# Designing a nanobody against a DUF1569 protein

The target is a DUF1569 domain-containing protein from Bacteroidota.

Target sequence: MSSIFNDQDKNELLRRIEKVAPSNPAVWGKMNVNQMLSHCSEGLKMTTGALTPRRVLFPINVLGRLLKNKVLGAGEFRRNSPTAPELTITDTRDFEQEKGRLIAAVNELYAKGEAGIKEEIHPFFGKMTQKEWGILNYKHLDHHLRQFGV

Starting nanobody, numbered sequentially along the chain: QVQLVESGGGVVQTGDSLMLSCTVSGHTFSFYIDGWFRQTPRKQREFVAAIDNRYDVAIYGNSVKGRFTVSRDNAKNMVYLRMNSLKPEDTAVYFCAVFDLPFDLGMSIRVYDYWGQGTQVTVSS

The predicted pose of the binder on its target:
């Protein structure tokens, strides 16, 4: 399975991020491209422990534990909104800053390495291995890059 | 606005089967969990069953495992609870619930819950 801690997979993701442009429309969902870049950067913080969301409560947490292997090991994640919205370009400086922030976050996480990850608990999936964090981050980035056609 | 309406309750005999339905409307949730809970006058609300909308993974309370089945019909926006081998202790008001997780592969977690008004199930000896 692909992982953000694998050099080839990380470089693939970085090449795709470099292709993101301010005018890219979403293939599905309601995010614009700047929101997607910011969202992906925030997601990487969960892996490092810089962002610690509240854990979900019973019965949701039980389902989360059972769903973990399906989400991490299954094929592509299902889309929920296939229609791309019309984009309005308002501030390219914010775009370049968000894109640079995401690239830096990916490189920082890769440099920390799989063995450097101390976070053990996902708020929905429960217990996580370092390997599982790598798979999750790859799938999350891949999902949103495909959302914007890259 | 989100609306949940339960139906199918009634009075049945011990050993009978009954199917509850819940119509869920007024939402655009991408990932959510449908749940069934029940309430008796003397006890706190008890978890009965839950199922997610993408992988159809179901879980059950210990008191109903093997007797009850939760299922979904995405085309009709409905969730069902089939109750077999009913016992007097299954007598309760049954509530349908939806737990909206604006969930993006686990990267953003906030749970919002929505509840129906409930439907009475009474199981006679």
């Amino acid at each position: 399975m692909s992982s953000i801690f694998n050099d080839q997979d990380k470089n693939e993701l970085l090449r795709r991020i470099e292709k993101v442009a301010p005018s890219n429309p979403a293939v599905w969902g309601k995010m614009n491209v700047n929101q997607m870049l910011s969202h992906c950067s925030e997601g990487l913080k969960m892996t490092t422990g810089a962002l610690t969301p509240r854990r979900v409560l019973f019965p949701i947490n039980v389902l989360g534990r059972l769903l973990k292997n399906k989400v991490l090991g299954a094929g592509e994640f299902r889309r929920n909104s296939p229609t791309a919205p019309e984009l309005t370009i308002t501030d390219t400086r914010d775009f370049e800053q968000e894109k640079g922030r995401l690239i830096a976050a990916v490189n920082e996480l890769y440099a920390k390495g799989e063995a450097g990850i101390k976070e053990e608990i996902h708020p929905f999936f429960g217990k996580m291995t370092q390997k599982e964090w790598g798979i999750l981050n790859y799938k999350h980035l891949d999902h949103h890059l495909r959302q914007f056609g890259v | 606005q989100v609306q949940l309406v339960e139906s199918g309750g009634g009075v049945v005999q011990t050993g009978d089967s009954l199917m509850l339905s819940c119509t869920v409307s007024g939402h655009t949730f991408s990932f959510y969990i449908d749940g069934w809970f029940r309430q008796t006058p003397r006890k706190q609300r008890e978890f009965v069953a839950a199922i997610d909308n993408r992988y159809d993974v179901a879980i059950y309370g210990n008191s109903v495992k093997g007797r009850f089945t939760v299922s979904r019909d995405n085309a009709k926006n409905m969730v069902y609870l089939r109750m077999n081998s009913l016992k007097p202790e299954d007598t309760a008001v049954y509530f349908c619930a939806v737990f909206d997780l604006p969930f993006d592969l686990g990267m953003s977690i906030r749970v919002y819950d929505y509840w129906g008004q409930g439907t009475q199930v009474t199981v006679s000896s």

All structures and outcomes here are computed predictions, plausible but unverified by experiment.

## L105G

The nanobody's L105, in CDR3, packs against target F77, K139, H140 and H143. Does L105G enhance affinity, reduce it or leave it alone?

It is predicted to be neutral, so the starting design remains the current lead. Glycine only grazes the target, but nanobody T28 and S30 gain hydrogen bonds to target S81 and R79, which may offset the lost packing.

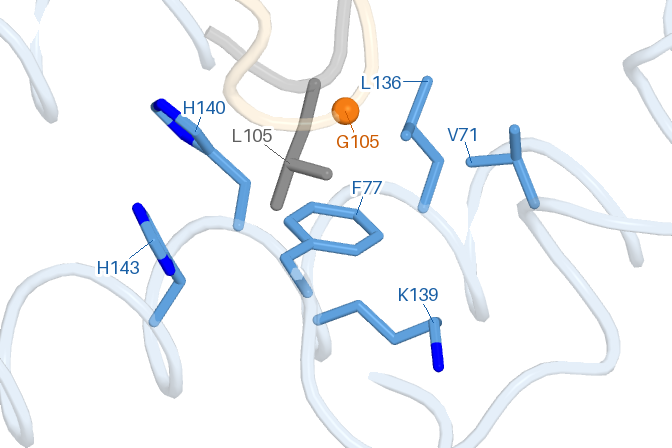
L105G near target F77, K139, H140 and H143, with the old side chain gray, the new one orange and target residues blue. Each close-up shows one of several predicted models, with close polar atoms joined by dashes; only those that persist from model to model count as bonds in the text.

## I33V/S108Y

Nanobody I33, in CDR1, rests on target I60 and L63, while S108, in CDR3, brushes target M46. Does I33V/S108Y leave binding intact?

Yes, predicted binding is essentially untouched, and the lead stands. Valine keeps both hydrophobic contacts and tyrosine reaches target E42 and L51, while nanobody I109 loses target P123. The two substitutions' effects cannot be separated.

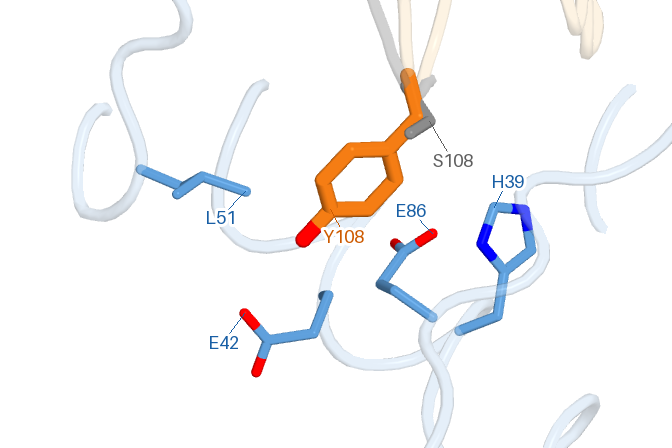
S108Y with target H39, E42, L51 and E86.

## F31D

In CDR1, F31 packs against target F124. Does F31D make the nanobody bind better?

No, modelled binding stays about the same, and the substitution is not kept. Aspartate gives up the aromatic contact and only skims target N80. Nanobody F29 and F103 pick up target P82 and V71, perhaps compensating.

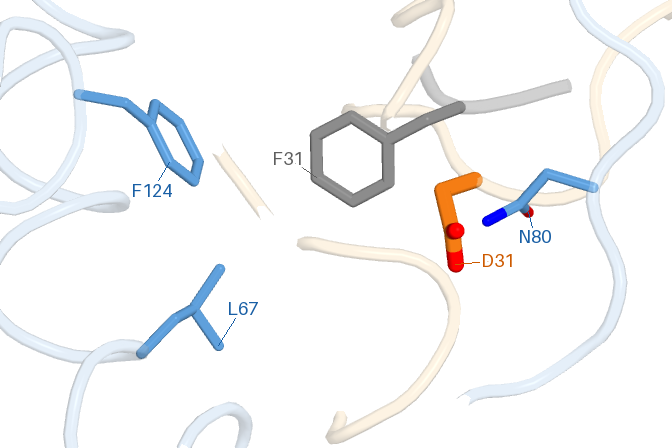
F31D with target L67, N80 and F124.

## I33F

The nanobody's I33 lies against target I60 and L63. Should I33F be a priority when choosing binders to make?

There is no particular reason, since predicted binding matches the current lead's. The ring adds target L67 and F124, but nanobody F31 loses F124 and V57 loses L63. It seems to take over its neighbors' contacts with little net gain.

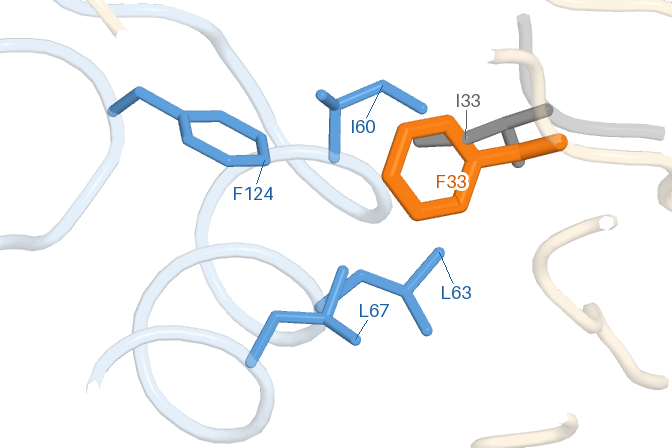
I33F among target I60, L63, L67 and F124.

## I33W/D52L

Alongside nanobody I33 on target I60 and L63, D52 in CDR2 touches target L67. What does I33W/D52L do to complex formation?

It is predicted to be strongly disfavored, and the pair is dropped. No reliable bound arrangement emerges, so there are no new contacts to read. Tryptophan might crowd the site, or losing the aspartate might unsettle CDR2; this design cannot tell them apart.

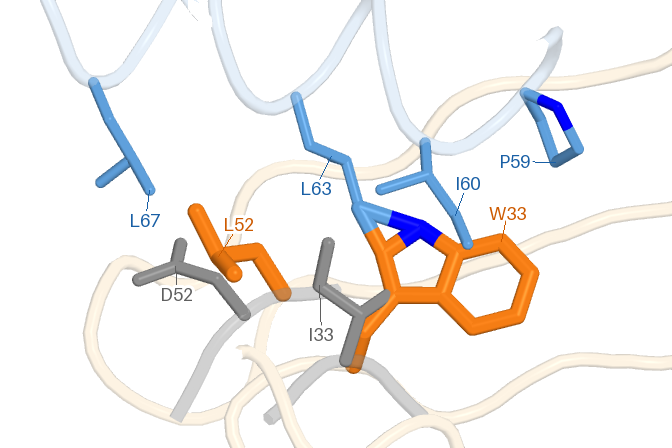
I33W/D52L with target P59, I60, L63 and L67.

## S30T

CDR1 residue S30 sits against target N80. Does S30T make the nanobody stickier?

No, it is predicted to be about equally sticky, so serine stays. Threonine keeps target N80 and adds S81, but its extra methyl group apparently counts for little on this polar loop.

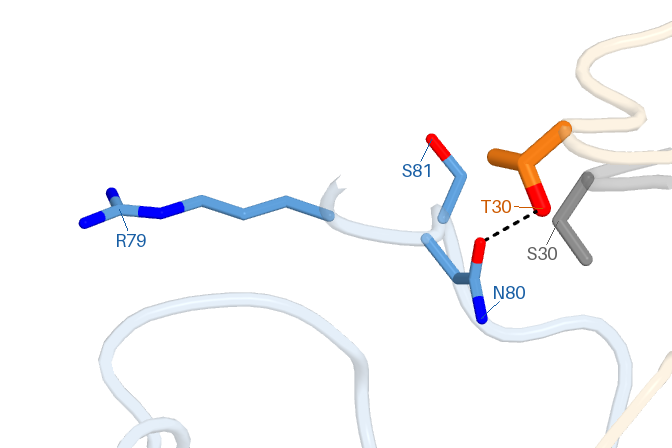
S30T beside target R79, N80 and S81.

## L105Y

Nanobody L105 contacts target F77, K139, H140 and H143. Is L105Y affinity-enhancing, affinity-reducing or neutral?

The prediction is neutral, leaving the lead unchanged. Tyrosine retains most of the packing and hydrogen-bonds to target H143 and the backbone of F77 and R78. With glycine, leucine and tyrosine faring alike, side-chain contacts here seem to contribute little overall.

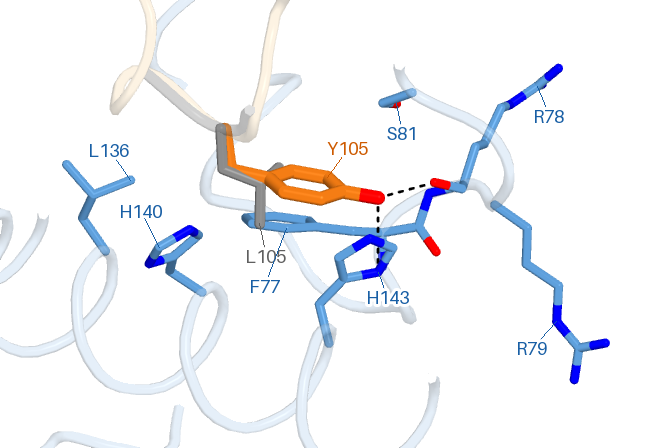
L105Y with target F77, R78, H140 and H143.

## R54N

R54, in CDR2, makes only glancing contact with target F77, R78 and N80. Does binding survive R54N?

Yes, it is predicted to be essentially unaffected, and the lead keeps arginine. Asparagine settles against target R78. Removing a positive charge near that arginine could help in principle, but no benefit shows.

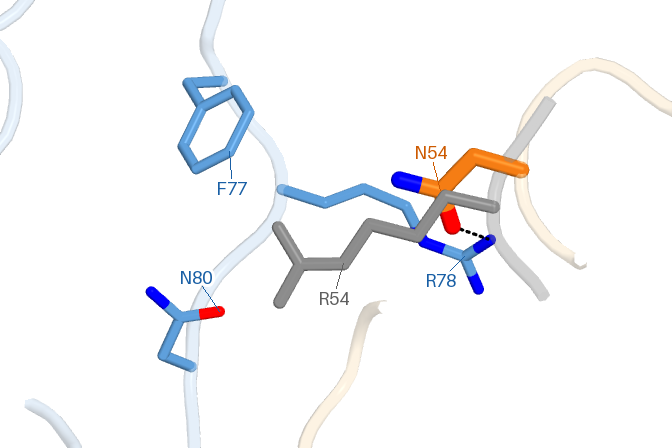
R54N near target F77, R78 and N80.

## P102G/L105G

In CDR3, P102 has no steady partner, while L105 packs against target F77, K139, H140 and H143. Does P102G/L105G improve binding?

Yes, predicted binding goes up, and this design becomes the current lead. Both glycines hardly touch the target, but nanobody F29 gains target N80 and P82, and S30 hydrogen-bonds to the backbone of target R79. A more pliable CDR3 may let the loops seat better. L105G alone was neutral, but P102G is untested alone, so the gain belongs to the pair.

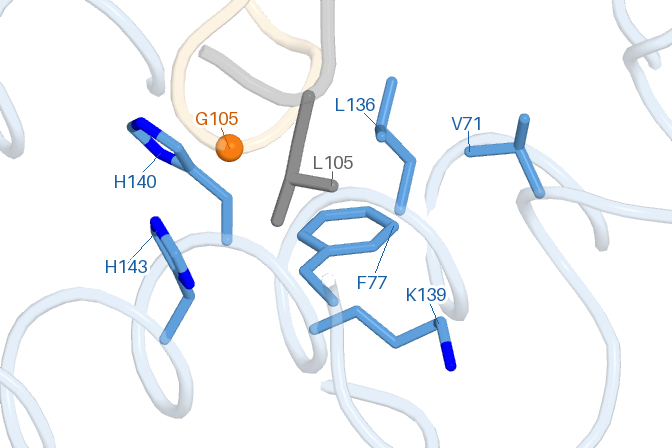
L105G with target V71, F77, L136, K139, H140 and H143.

## N53S

N53, in CDR2, has no lasting contact with the target. Is N53S worth prioritizing?

Not particularly: predicted binding is unchanged, and so is the lead. Serine also stays clear of the target, which probably explains why this exchange of small polar residues matters little.

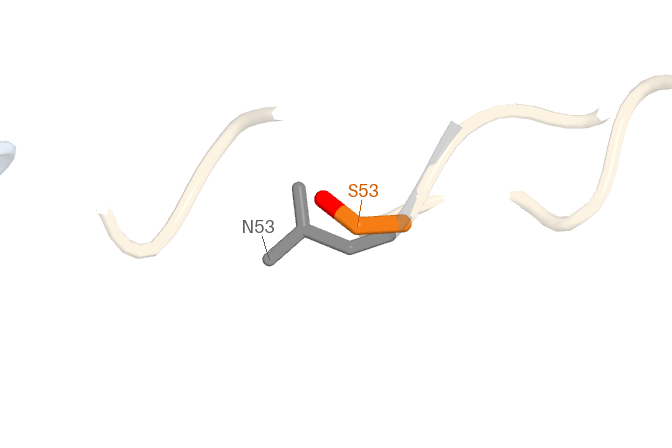
N53S, with no target residue close enough to draw.

## D52L

Nanobody D52 lies against target L67. How does D52L by itself affect complex formation?

It is predicted to be strongly disfavored, so aspartate stays. Leucine still touches target L67, a seemingly natural partner, yet nanobody S30 and R54 lose hydrogen bonds to target N80 and R79. The aspartate may help hold the surrounding loops in shape. Its loss could also account for the I33W/D52L result, though that does not clear tryptophan.

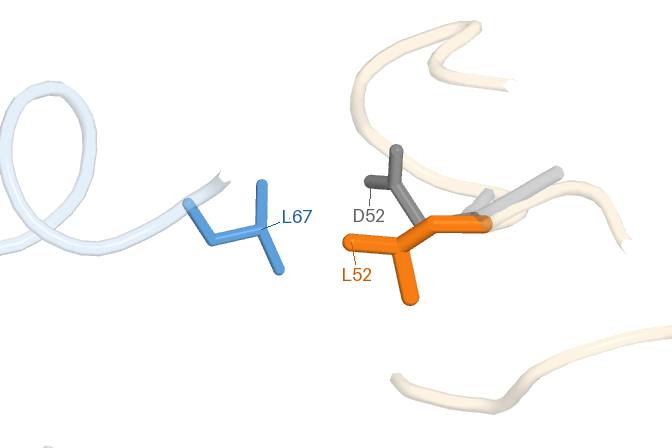
D52L beside target L67.

## D104S

In the current lead, CDR3 residue D104 hydrogen-bonds to target H143. Is the nanobody stickier with D104S?

No, it is predicted to be far less sticky, and the design is set aside. Serine rests on target F77 and H140 without that bond. The nanobody shifts, and its F29 and S30 lose contacts with the target's R79–P82 stretch. The carboxylate probably anchors CDR3 among the target's histidines in a way a short hydroxyl side chain cannot.

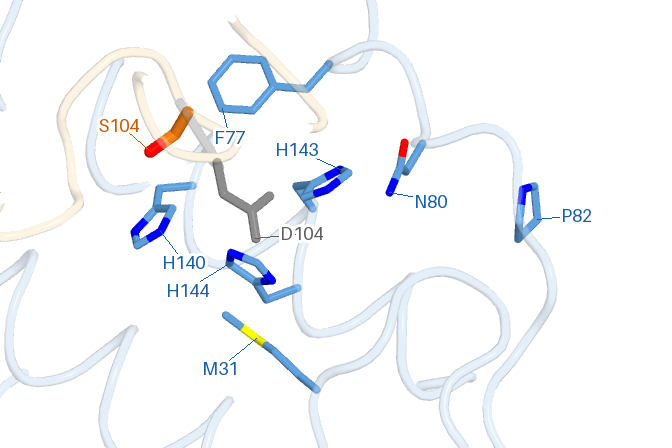
D104S with target F77, H140, H143 and H144.

## F31I/Y55M

Nanobody F31 meets target F124, and Y55, in CDR2, covers target L67, K70 and V71. Does F31I/Y55M raise affinity, lower it or neither?

It sharply lowers predicted affinity and is not carried forward. The model finds no convincing placement on the target. The earlier tolerance of F31D casts suspicion on losing the broad tyrosine ring, but that was another substitution in another background, and neither of these is tested alone.

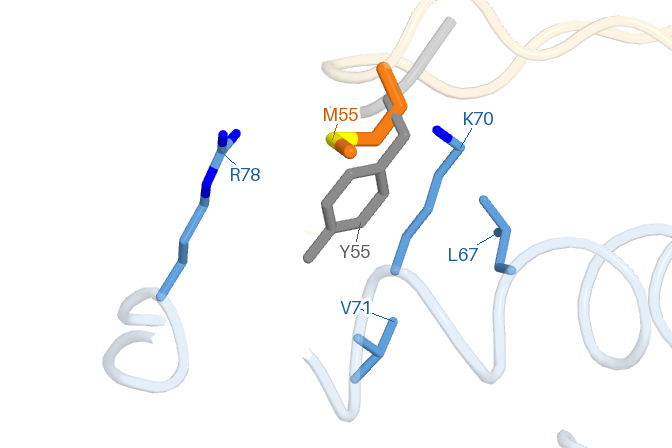
Y55M laid onto the earlier design's pose, with target L67, K70, V71 and R78.

## S108G

In the current lead's CDR3, S108 just brushes target H39. Does S108G leave binding intact?

Yes, and it improves predicted binding, making this the new lead. Glycine lies lightly near target M46, A84, L87 and P123. Nanobody F103 gains target F77 and a backbone hydrogen bond to S81, and F31 gains target L67, although F29 and S30 give up some contacts. Since the design carrying tyrosine here was tolerated, backbone freedom is a likelier explanation than lack of room.

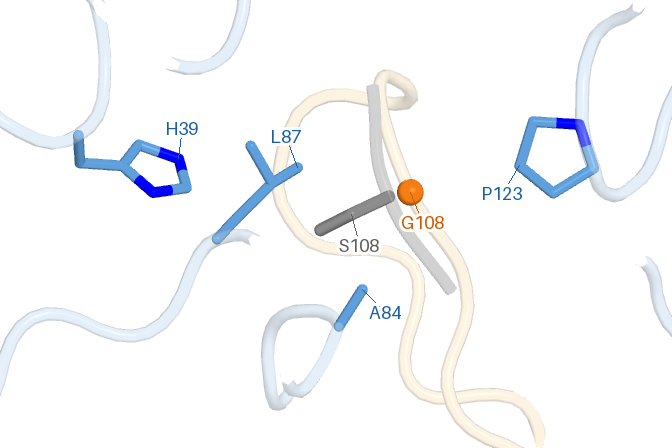
S108G with target H39, A84, L87 and P123.

## I33M

Nanobody I33 still packs against target I60 and L63. Does I33M give better binding?

No, it is predicted to bind worse, so isoleucine stays. Methionine keeps both contacts, but nanobody F31 and D52 lose target L67, and Y55 loses V71, despite a few gains elsewhere. Its flexible chain may support these neighbors less well than the stiffer isoleucine, valine or phenylalanine.

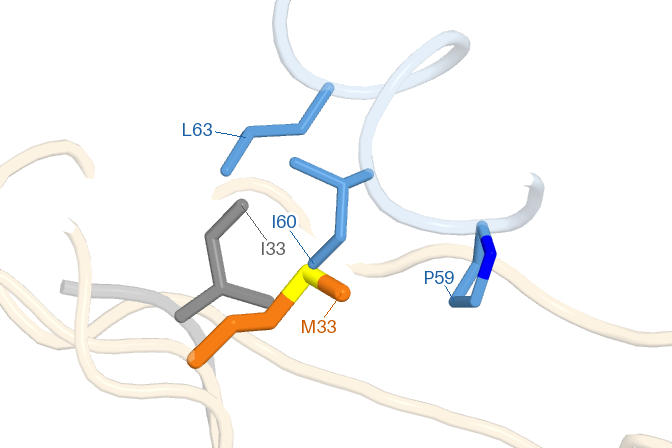
I33M against target P59, I60 and L63.

## G108D

The nanobody's G108 lightly touches target M46, A84, L87 and P123. Does G108D deserve priority?

No, predicted binding falls steeply, and glycine is retained. Aspartate presses on target H39, while nanobody F103 loses target F77 and S81, and F29 loses P82. A charge probably suits these largely nonpolar surroundings poorly, and the loop also forfeits glycine's flexibility.

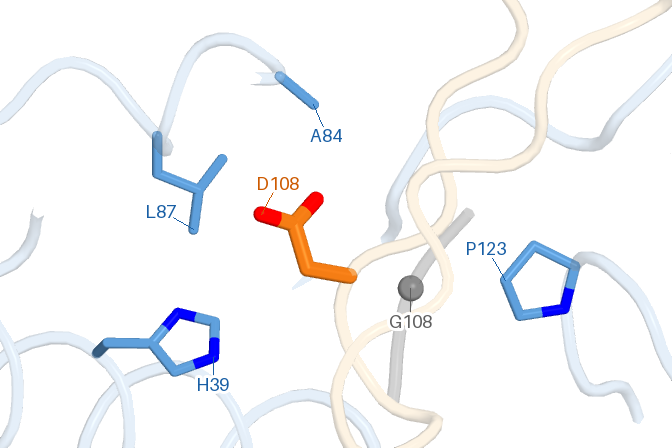
G108D with target H39, A84, L87 and P123.

## S30G

In the current lead, CDR1 residue S30 only grazes target R78. What is the effect of S30G on complex formation?

It is predicted to be favored, and the design takes the lead. Glycine itself adds no contact, but the backbones of nanobody F29 and L101 hydrogen-bond to target R78 and S81, and Y112 reaches target P82. Nanobody F103 and D104 each give up a packing contact. Glycine may permit a backbone shape that serine and threonine do not.

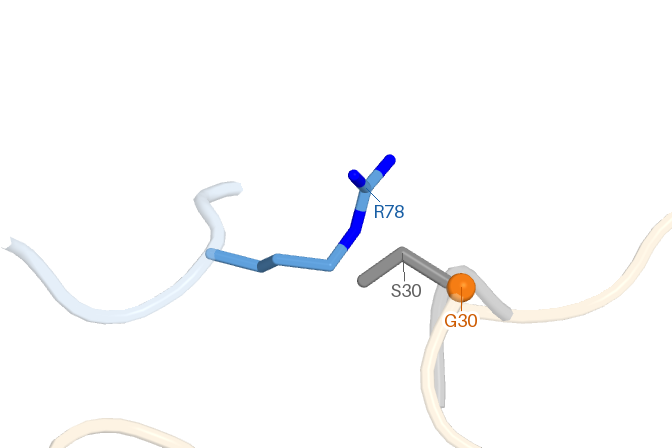
S30G beside target R78.

## What this target wants

The best design carries S30G/P102G/L105G/S108G. It is predicted to bind far better than the start, with a confidently modelled interface.

Final sequence: QVQLVESGGGVVQTGDSLMLSCTVSGHTFGFYIDGWFRQTPRKQREFVAAIDNRYDVAIYGNSVKGRFTVSRDNAKNMVYLRMNSLKPEDTAVYFCAVFDLGFDGGMGIRVYDYWGQGTQVTVSS

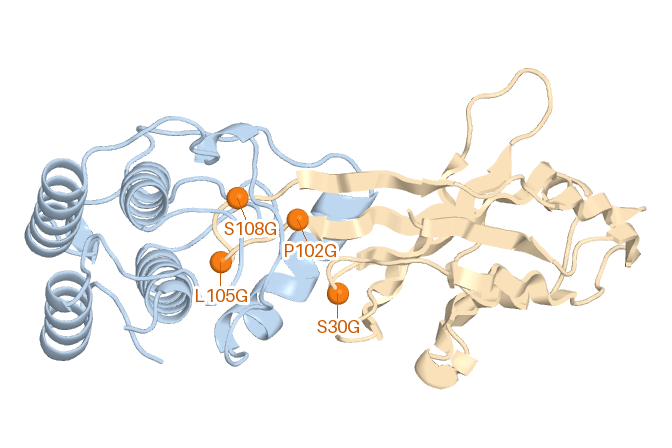
The whole final complex, with the target pale blue, the nanobody pale orange and side chains that differ from the start as orange spheres.

The predictions favor hydrophobic coverage of the target's F58–V71 stretch, supplied by nanobody I33, F37, F47, Y55, V57 and I59. Position 33 appears to suit a branched residue or phenylalanine. Nanobody F31, L101, F103 and I109 gather around target F124, while M107 lies against target G43, M46, L136 and H140. Many of these positions were never varied, so their roles are inferred from contacts alone.

The predictions also favor keeping two nanobody aspartates: D104, which bonds to target H143, and D52, which may shape the loops. Glycines at 30 and 108, and at 102 and 105 together, seem to help the nanobody's backbone meet the target's R78–P82 loop.

They argue against D52L, D104S, I33M, aspartate at 108, and the pairs I33W/D52L and F31I/Y55M. Larger side chains that merely add contacts bring no predicted gain in these designs.